# Shaping a minibinder against a DNA breaking-rejoining protein

A tryptophan in a surface loop is the most distinctive residue of this site on a DNA breaking-rejoining protein from Pseudooceanicola nanhaiensis. Around it lie aromatic, polar and charged side chains on strands and loops.

Target sequence: MPKPLRHILAPLCLAAAIATPAAAHQPGDLRIELDPVAGTATIESSLTGHATADYHFGGRSGQTMSADVAVIAGEGPVFFDVLPPGSDYEAMFVGRTQGRAGRMSLAESGDYTLRLYLWGDAREGGRTVGYRLRVALD

Starting binder, a helical chain of 68 residues: MTKEEFKEIVEKLRLDPGSSPNDFYDDMLKIIAFSLPKEEKEEFKKVKEQSKEEQKKIVDEFIEKVLQ

Computed backbone of the complex, before any changes:
Amino acid sequence: MPKPLRHILAPLCLAAAIATPAAAHQPGDLRIELDPVAGTATIESSLTGHATADYHFGGRSGQTMSADVAVIAGEGPVFFDVLPPGSDYEAMFVGRTQGRAGRMSLAESGDYTLRLYLWGDAREGGRTVGYRLRVALD
Amino acid sequence: MTKEEFKEIVEKLRLDPGSSPNDFYDDMLKIIAFSLPKEEKEEFKKVKEQSKEEQKKIVDEFIEKVLQ
Repeated sequence: MPKPLRHILAPLCLAAAIATPAAAHQPGDLRIELDPVAGTATIESSLTGHATADYHFGGRSGQTMSADVAVIAGEGPVFFDVLPPGSDYEAMFVGRTQGRAGRMSLAESGDYTLRLYLWGDAREGGRTVGYRLRVALD
Repeated sequence: MTKEEFKEIVEKLRLDPGSSPNDFYDDMLKIIAFSLPKEEKEEFKKVKEQSKEEQKKIVDEFIEKVLQ
């Protein structure tokens, strides 16, 4: 009597995951939707290798912006830079020098950009790194 | 930005083990551009279009002048 293929069914039973996979990583341009009462947003996503993720938010002159990024899966590092409105090159915050958390006053009203990226071996080795980005604007 | 803050940024970028020499100069160009008055920013952005060797010279001269 040949054995039934129970070892195939056992992996299938174990793979009967009820958990919904997280939404696919969306590189490129995204708009941050802040909580209208708390003025905050939390974003969990991932980056691979040389990819960057740009998060846009509207700021007004005189507001204070704070942000932090943490690795939640894989092995970093992950950093962010902050670009002022109209910039394609300037940086008012460079995470590699100023840390993975920053607080800064907005001198201009307009669209700001948080640019997330990997560095070192994570970038060069093509690793996928999960992160949590928190942003507050008050 | 104060002279001491600028000095700390330069030191941290030079010591960044994940950075190539070109990465250092690319980062310095971004930081210098942000630090300049509006009138000088537009002229400074043209430095991006110059050779890497010229960019390095301009950045090194700026750093030396500020940190003197």

All structures and binding effects here come from a computer model, and none is measured. Each mutant is compared with the reference, meaning the best design so far. Residues numbered up to 68 belong to the binder, and all higher numbers to the target.

## S to M at position 19, K to I at position 48

Loop residue S19 grazes target R96 and W119, while K48 in helix 3 rests against Y89. What happens when both become hydrophobic?

Predicted affinity falls, and the starting design remains the reference. The model cannot place this mutant reliably, so its contacts are unknown. Branched isoleucine may follow the tyrosine ring less well than a long, flexible lysine.

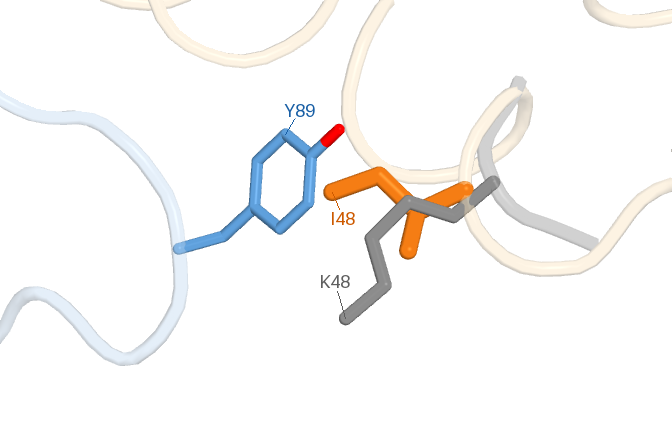
K to I at position 48 beside Y89, with the old side chain gray, the new one orange and target residues blue. The close-ups each come from a single predicted structure, whose polar contacts are dashed; a bond that most other predictions lack is treated as absent in the text.

## A to F at position 33, K to V at position 48

A33 in helix 2 only brushes target E90, and K48 lies against Y89. How do a larger residue at 33 and a shorter one at 48 fare?

The pair is predicted to be damaging and is dropped. No dependable binding arrangement emerges. Phenylalanine could crowd E90, and valine, like isoleucine, lacks lysine's reach and charge.

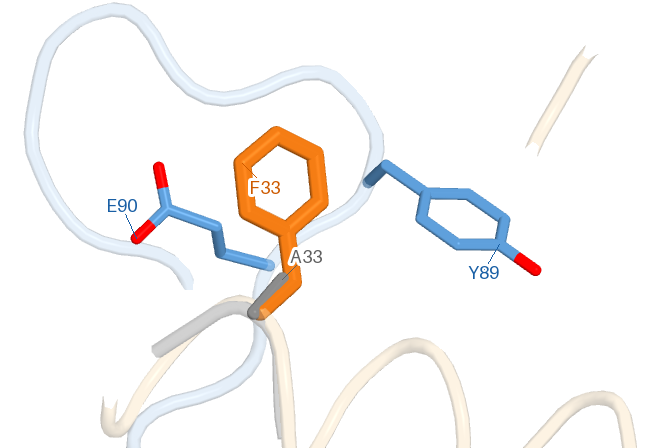
A to F at position 33, overlaid near target Y89 and E90.

## K to E at position 30, I to Q at position 31

In helix 2, K30 leans on target Y89 and E90, and I31 meets V94. Does this stretch accept an acid and an amide?

The mutant scores far below the reference, with its placement uncertain. Glutamate would bring negative charge toward target D81 and E90, while glutamine gives V94 a less hydrophobic partner. Either could be responsible.

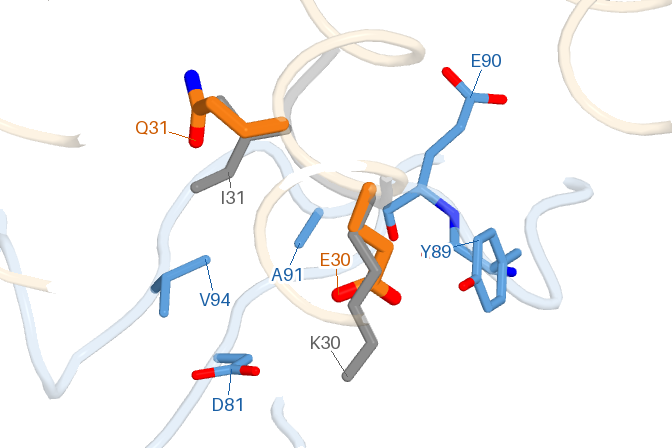
K to E at position 30 and I to Q at position 31, overlaid near target D81, Y89, E90 and V94.

## D to E at position 26, L to V at position 29

D26 has no lasting target contact, and L29, also in helix 2, just reaches Y89. What do conservative replacements do here?

By the model, this mutant is less likely to bind, and it is set aside. Its position on the target is unresolved. The sparse original contacts do not explain the loss, though valine is less suited to helices than leucine.

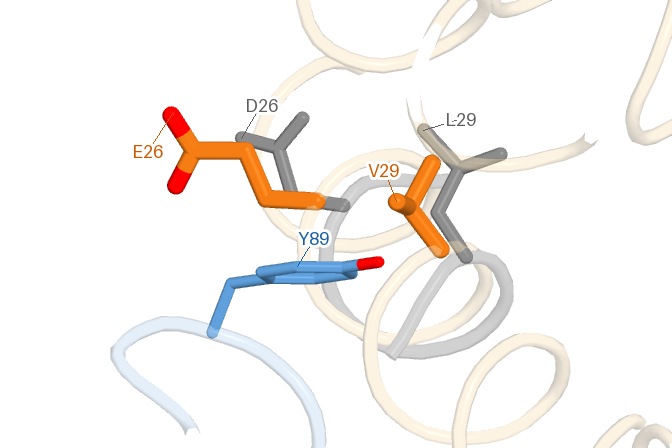
D to E at position 26 and L to V at position 29, with target Y89.

## K to N at position 30, F to L at position 34

K30 contacts target Y89 and E90, while F34, a helical turn later, covers P84, A91 and M92. What follows from shrinking both?

Predicted affinity falls sharply, leaving the reference unchanged and the new contacts unclear. Asparagine gives up length and positive charge, and leucine offers less surface than the ring, so both contacts may loosen.

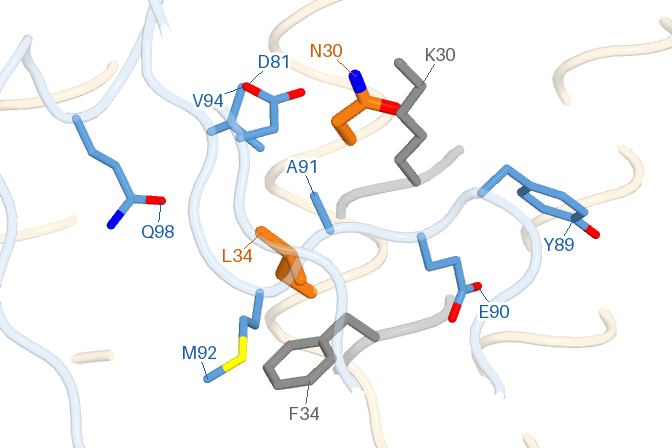
K to N at position 30 and F to L at position 34, near target Y89, E90, A91 and M92.

## K to R at position 30, F to K at position 34

Here K30, beside target Y89 and E90, stays basic, and F34, over P84, A91 and M92, becomes basic too. How does the model respond?

It predicts severe damage and finds no convincing complex, so neither replacement is kept. Arginine preserves the charge at 30, but lysine at 34 may be costly to bury against a largely nonpolar patch.

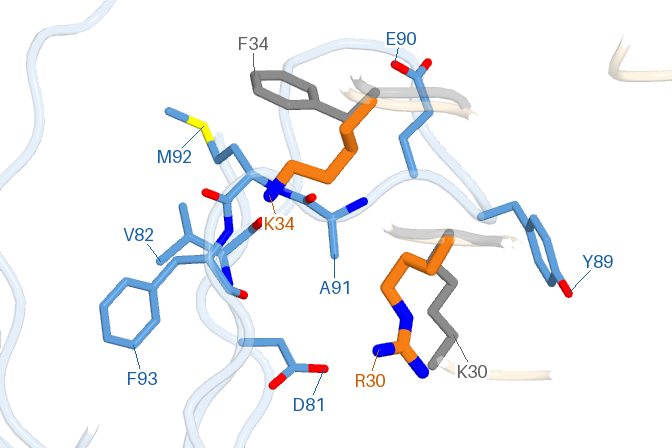
K to R at position 30 and F to K at position 34, overlaid near target D81, E90, A91 and M92.

## G to N at position 18, K to W at position 30

Loop residue G18 skims target W119, G120 and R123, and K30 still adjoins Y89 and E90. Is there room for more bulk at both?

This mutant is much less likely to bind, by the model, and is discarded. With no trustworthy structure, the cause is a guess: tryptophan's rigid, neutral ring may suit the acidic surroundings poorly.

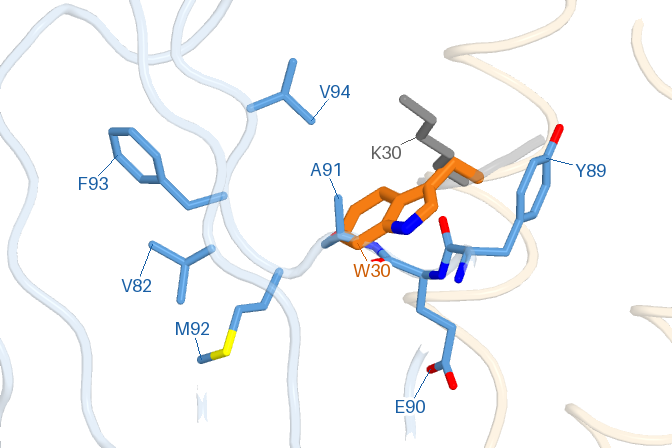
K to W at position 30, overlaid near target Y89, E90 and V94.

## K to R at position 30, F to Q at position 34

K30 again starts against target Y89 and E90, and F34 against P84, A91 and M92. What if arginine is paired with a neutral amide?

The combination is predicted to be advantageous and becomes the reference. R30 forms a salt bridge with D81 and lies along Y89, although it approaches the positive R96. Q34 hydrogen-bonds to the M92 backbone and to Q98. The binder shifts: S19 gains a hydrogen bond to R96, K12 leaves T97, and D16 loses its bond to W119.

Only position 34 separates this mutant from the earlier arginine mutant, so with R30 present, the model prefers glutamine to lysine. Its ability to both donate and accept hydrogen bonds is a likely reason.

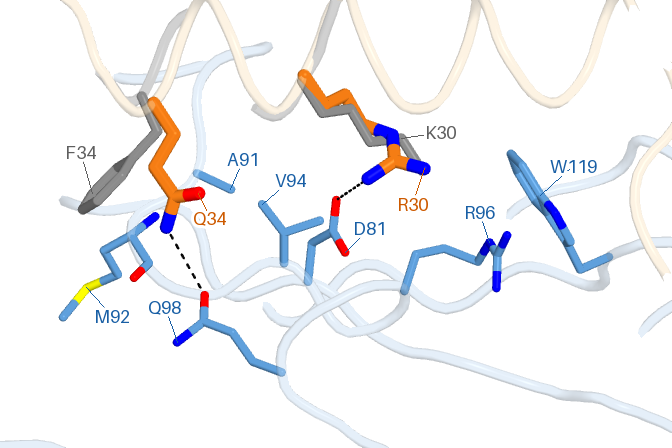
K to R at position 30 and F to Q at position 34, overlaid near target D81, M92, R96 and Q98.

## S to E at position 19, K to R at position 41

S19 now hydrogen-bonds to target R96 and W119, and K41 in helix 3 touches E90. Do glutamate and arginine suit these neighbors?

Predicted affinity falls steeply, and the reference stands. The model gives no firm placement. Although the charges look complementary, glutamate may be too long to reproduce serine's bonds, and target D121 and E124 could repel it.

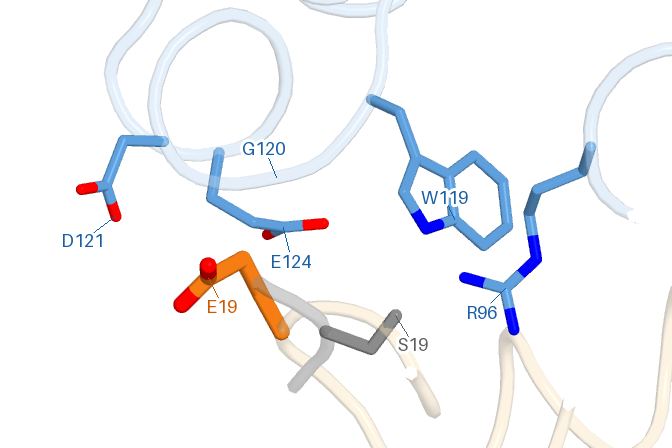
S to E at position 19, near target R96, W119, D121 and E124.

## G to L at position 18, D to S at position 23

G18 lightly meets target W119, G120 and D121. D23 in helix 2 rests on W119 and pairs with R123, close to the similarly charged E124. What comes of enlarging one and neutralizing the other?

The mutant scores far above the reference and takes its place. The binder shifts again, settling L18 against P77 and F79. S23 stays on W119 and D26 joins it, while S19 loses its hydrogen bond there. New hydrophobic burial and relief from E124 probably outweigh the lost salt bridge, though their shares cannot be separated.

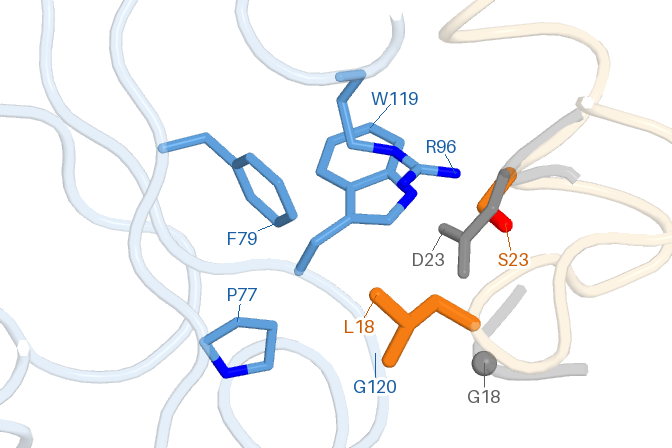
G to L at position 18 and D to S at position 23, overlaid near target P77, F79 and W119.

## D to W at position 16, L to Y at position 29

Loop residue D16 makes a salt bridge with target R96, and L29 has a backbone hydrogen bond with Y89. How do aromatic replacements compare?

They are predicted to be highly damaging and are not retained. The mutant's contacts cannot be established. Tryptophan necessarily removes the charge pairing with R96, and tyrosine may disturb the fit near Y89.

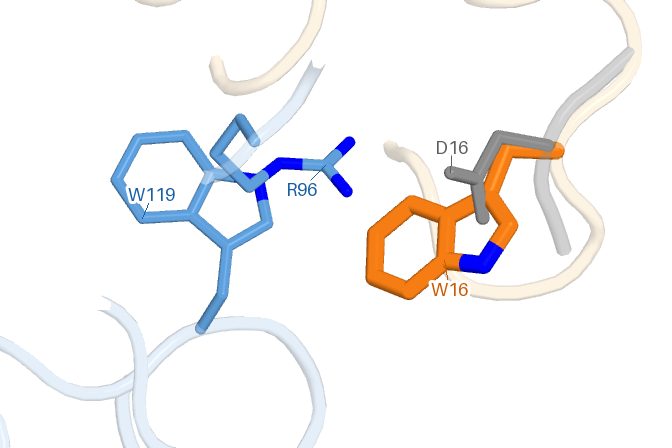
D to W at position 16, overlaid near target R96 and W119.

## L to T at position 13, Q to L at position 34

L13 in helix 1 sits against target T97, and Q34 bonds to the M92 backbone and Q98. What if the first turns polar and the second nonpolar?

Binding becomes far less likely, by the model, which settles on no clear complex. The reference holds. Leucine cannot make glutamine's side-chain hydrogen bonds, and the smaller threonine may cover T97 less well.

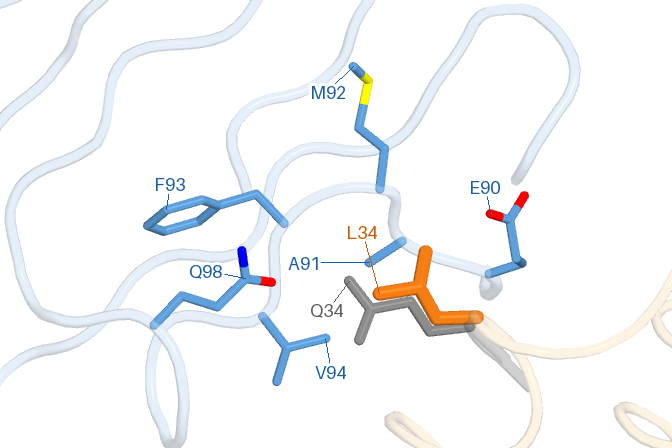
Q to L at position 34, overlaid near target M92, V94 and Q98.

## K to N at position 41, K to R at position 48

In helix 3, K41 now forms a salt bridge with target E90, while K48 lies against Y89. What is the effect of exchanging both lysines?

Predicted affinity rises, and this mutant becomes the reference. N41 still touches E90, without the salt bridge. R48 keeps the Y89 contact and pairs with D88. Elsewhere, D27 hydrogen-bonds to W119, A33 meets Y89, and K38 pairs with E108. Arginine's reach plausibly helps, but neither replacement is tested alone.

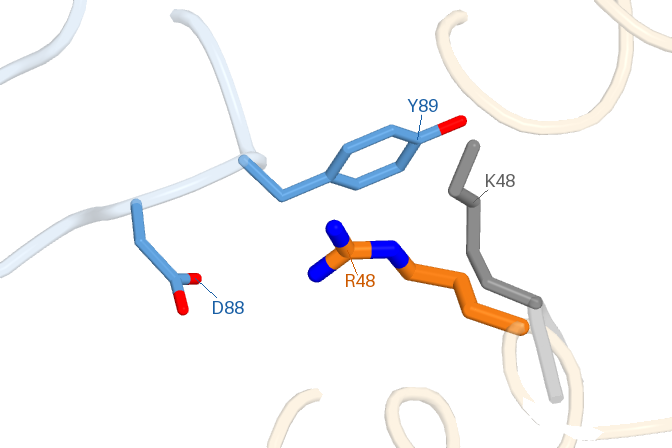
K to R at position 48, beside target D88 and Y89.

## S to T at position 20, E to Q at position 40

Neither loop residue S20 nor E40 in helix 3 keeps a regular target contact. Does replacing them matter?

The pair is predicted to be tolerated, scoring about level with the reference, which is retained. T20 and Q40 also stay clear of the target, probably explaining the indifference.

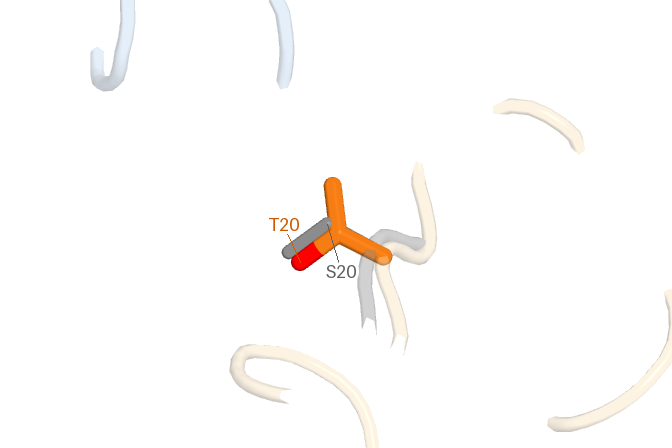
S to T at position 20, with no target residue close enough to draw.

## E to K at position 8, K to L at position 45

E8 in helix 1 makes no persistent target contact, and K45 in helix 3 only grazes D88. How does the design respond to altering their charges?

It scores far below the reference and is rejected, without a credible placement. Such slight contacts do not account for this. Lost attraction to the acidic D88 loop or disruption within the binder is possible.

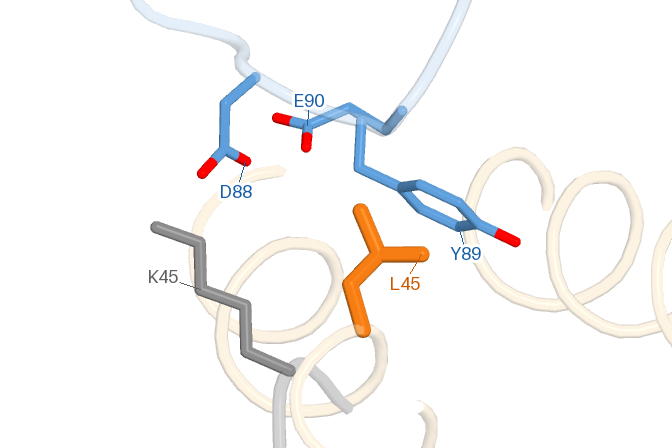
K to L at position 45, overlaid near target D88, Y89 and E90.

## R to I at position 30, N to P at position 41

R30 pairs with target D81, hydrogen-bonds to Y117, and meets Y89 through both side-chain contact and a backbone hydrogen bond. N41 touches E90. What do isoleucine and proline bring?

A large fall in predicted affinity follows, and the reference is unchanged. The new arrangement is uncertain, but isoleucine cannot supply arginine's polar interactions, and proline may distort helix 3.

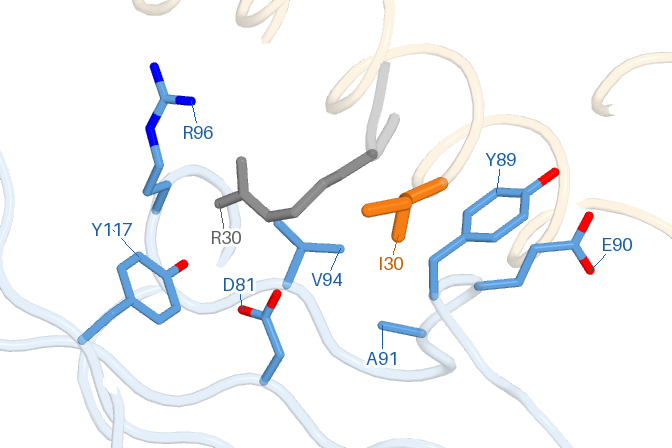
R to I at position 30, near target D81, Y89 and Y117.

## What the target asks of a binder

The best design carries L18, S23, R30, Q34, N41 and R48. It scores far above the starting binder, and its interface is modelled with confidence.

Final sequence: MTKEEFKEIVEKLRLDPLSSPNSFYDDMLRIIAQSLPKEENEEFKKVREQSKEEQKKIVDEFIEKVLQ

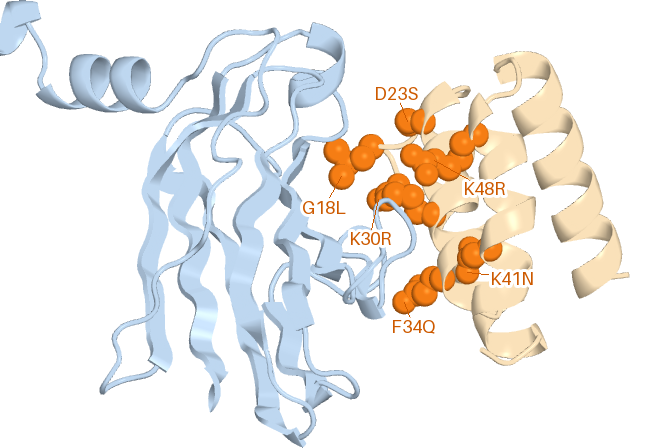
The final complex, with the target pale blue, the binder pale orange and side chains that differ from the start as orange spheres.

At the center, the predictions favor a long, basic side chain at binder position 30, reaching target D81, Y89 and Y117. They pair it with a neutral amide at 34 for the M92 backbone and Q98. Hydrophobic L13 and I31 cover T97, with I31 also meeting V94.

On the tryptophan side, they favor a hydrophobic residue at 18 against P77 and F79, together with a small, neutral one at 23 against W119. Acidic D16 and D27 complement R96. In helix 3, the preferred design sets R48 against D88 and Y89, K38 against E108, and N41 beside E90.

The model disfavors mutants with acidic, short or hydrophobic residues at 30, leucine or lysine at 34, branched hydrophobic residues at 48, or longer side chains at 19. Losing the acid at 16 and placing proline in helix 3 also look risky. Because every mutant combines two replacements, most of these preferences are inferences from pairs.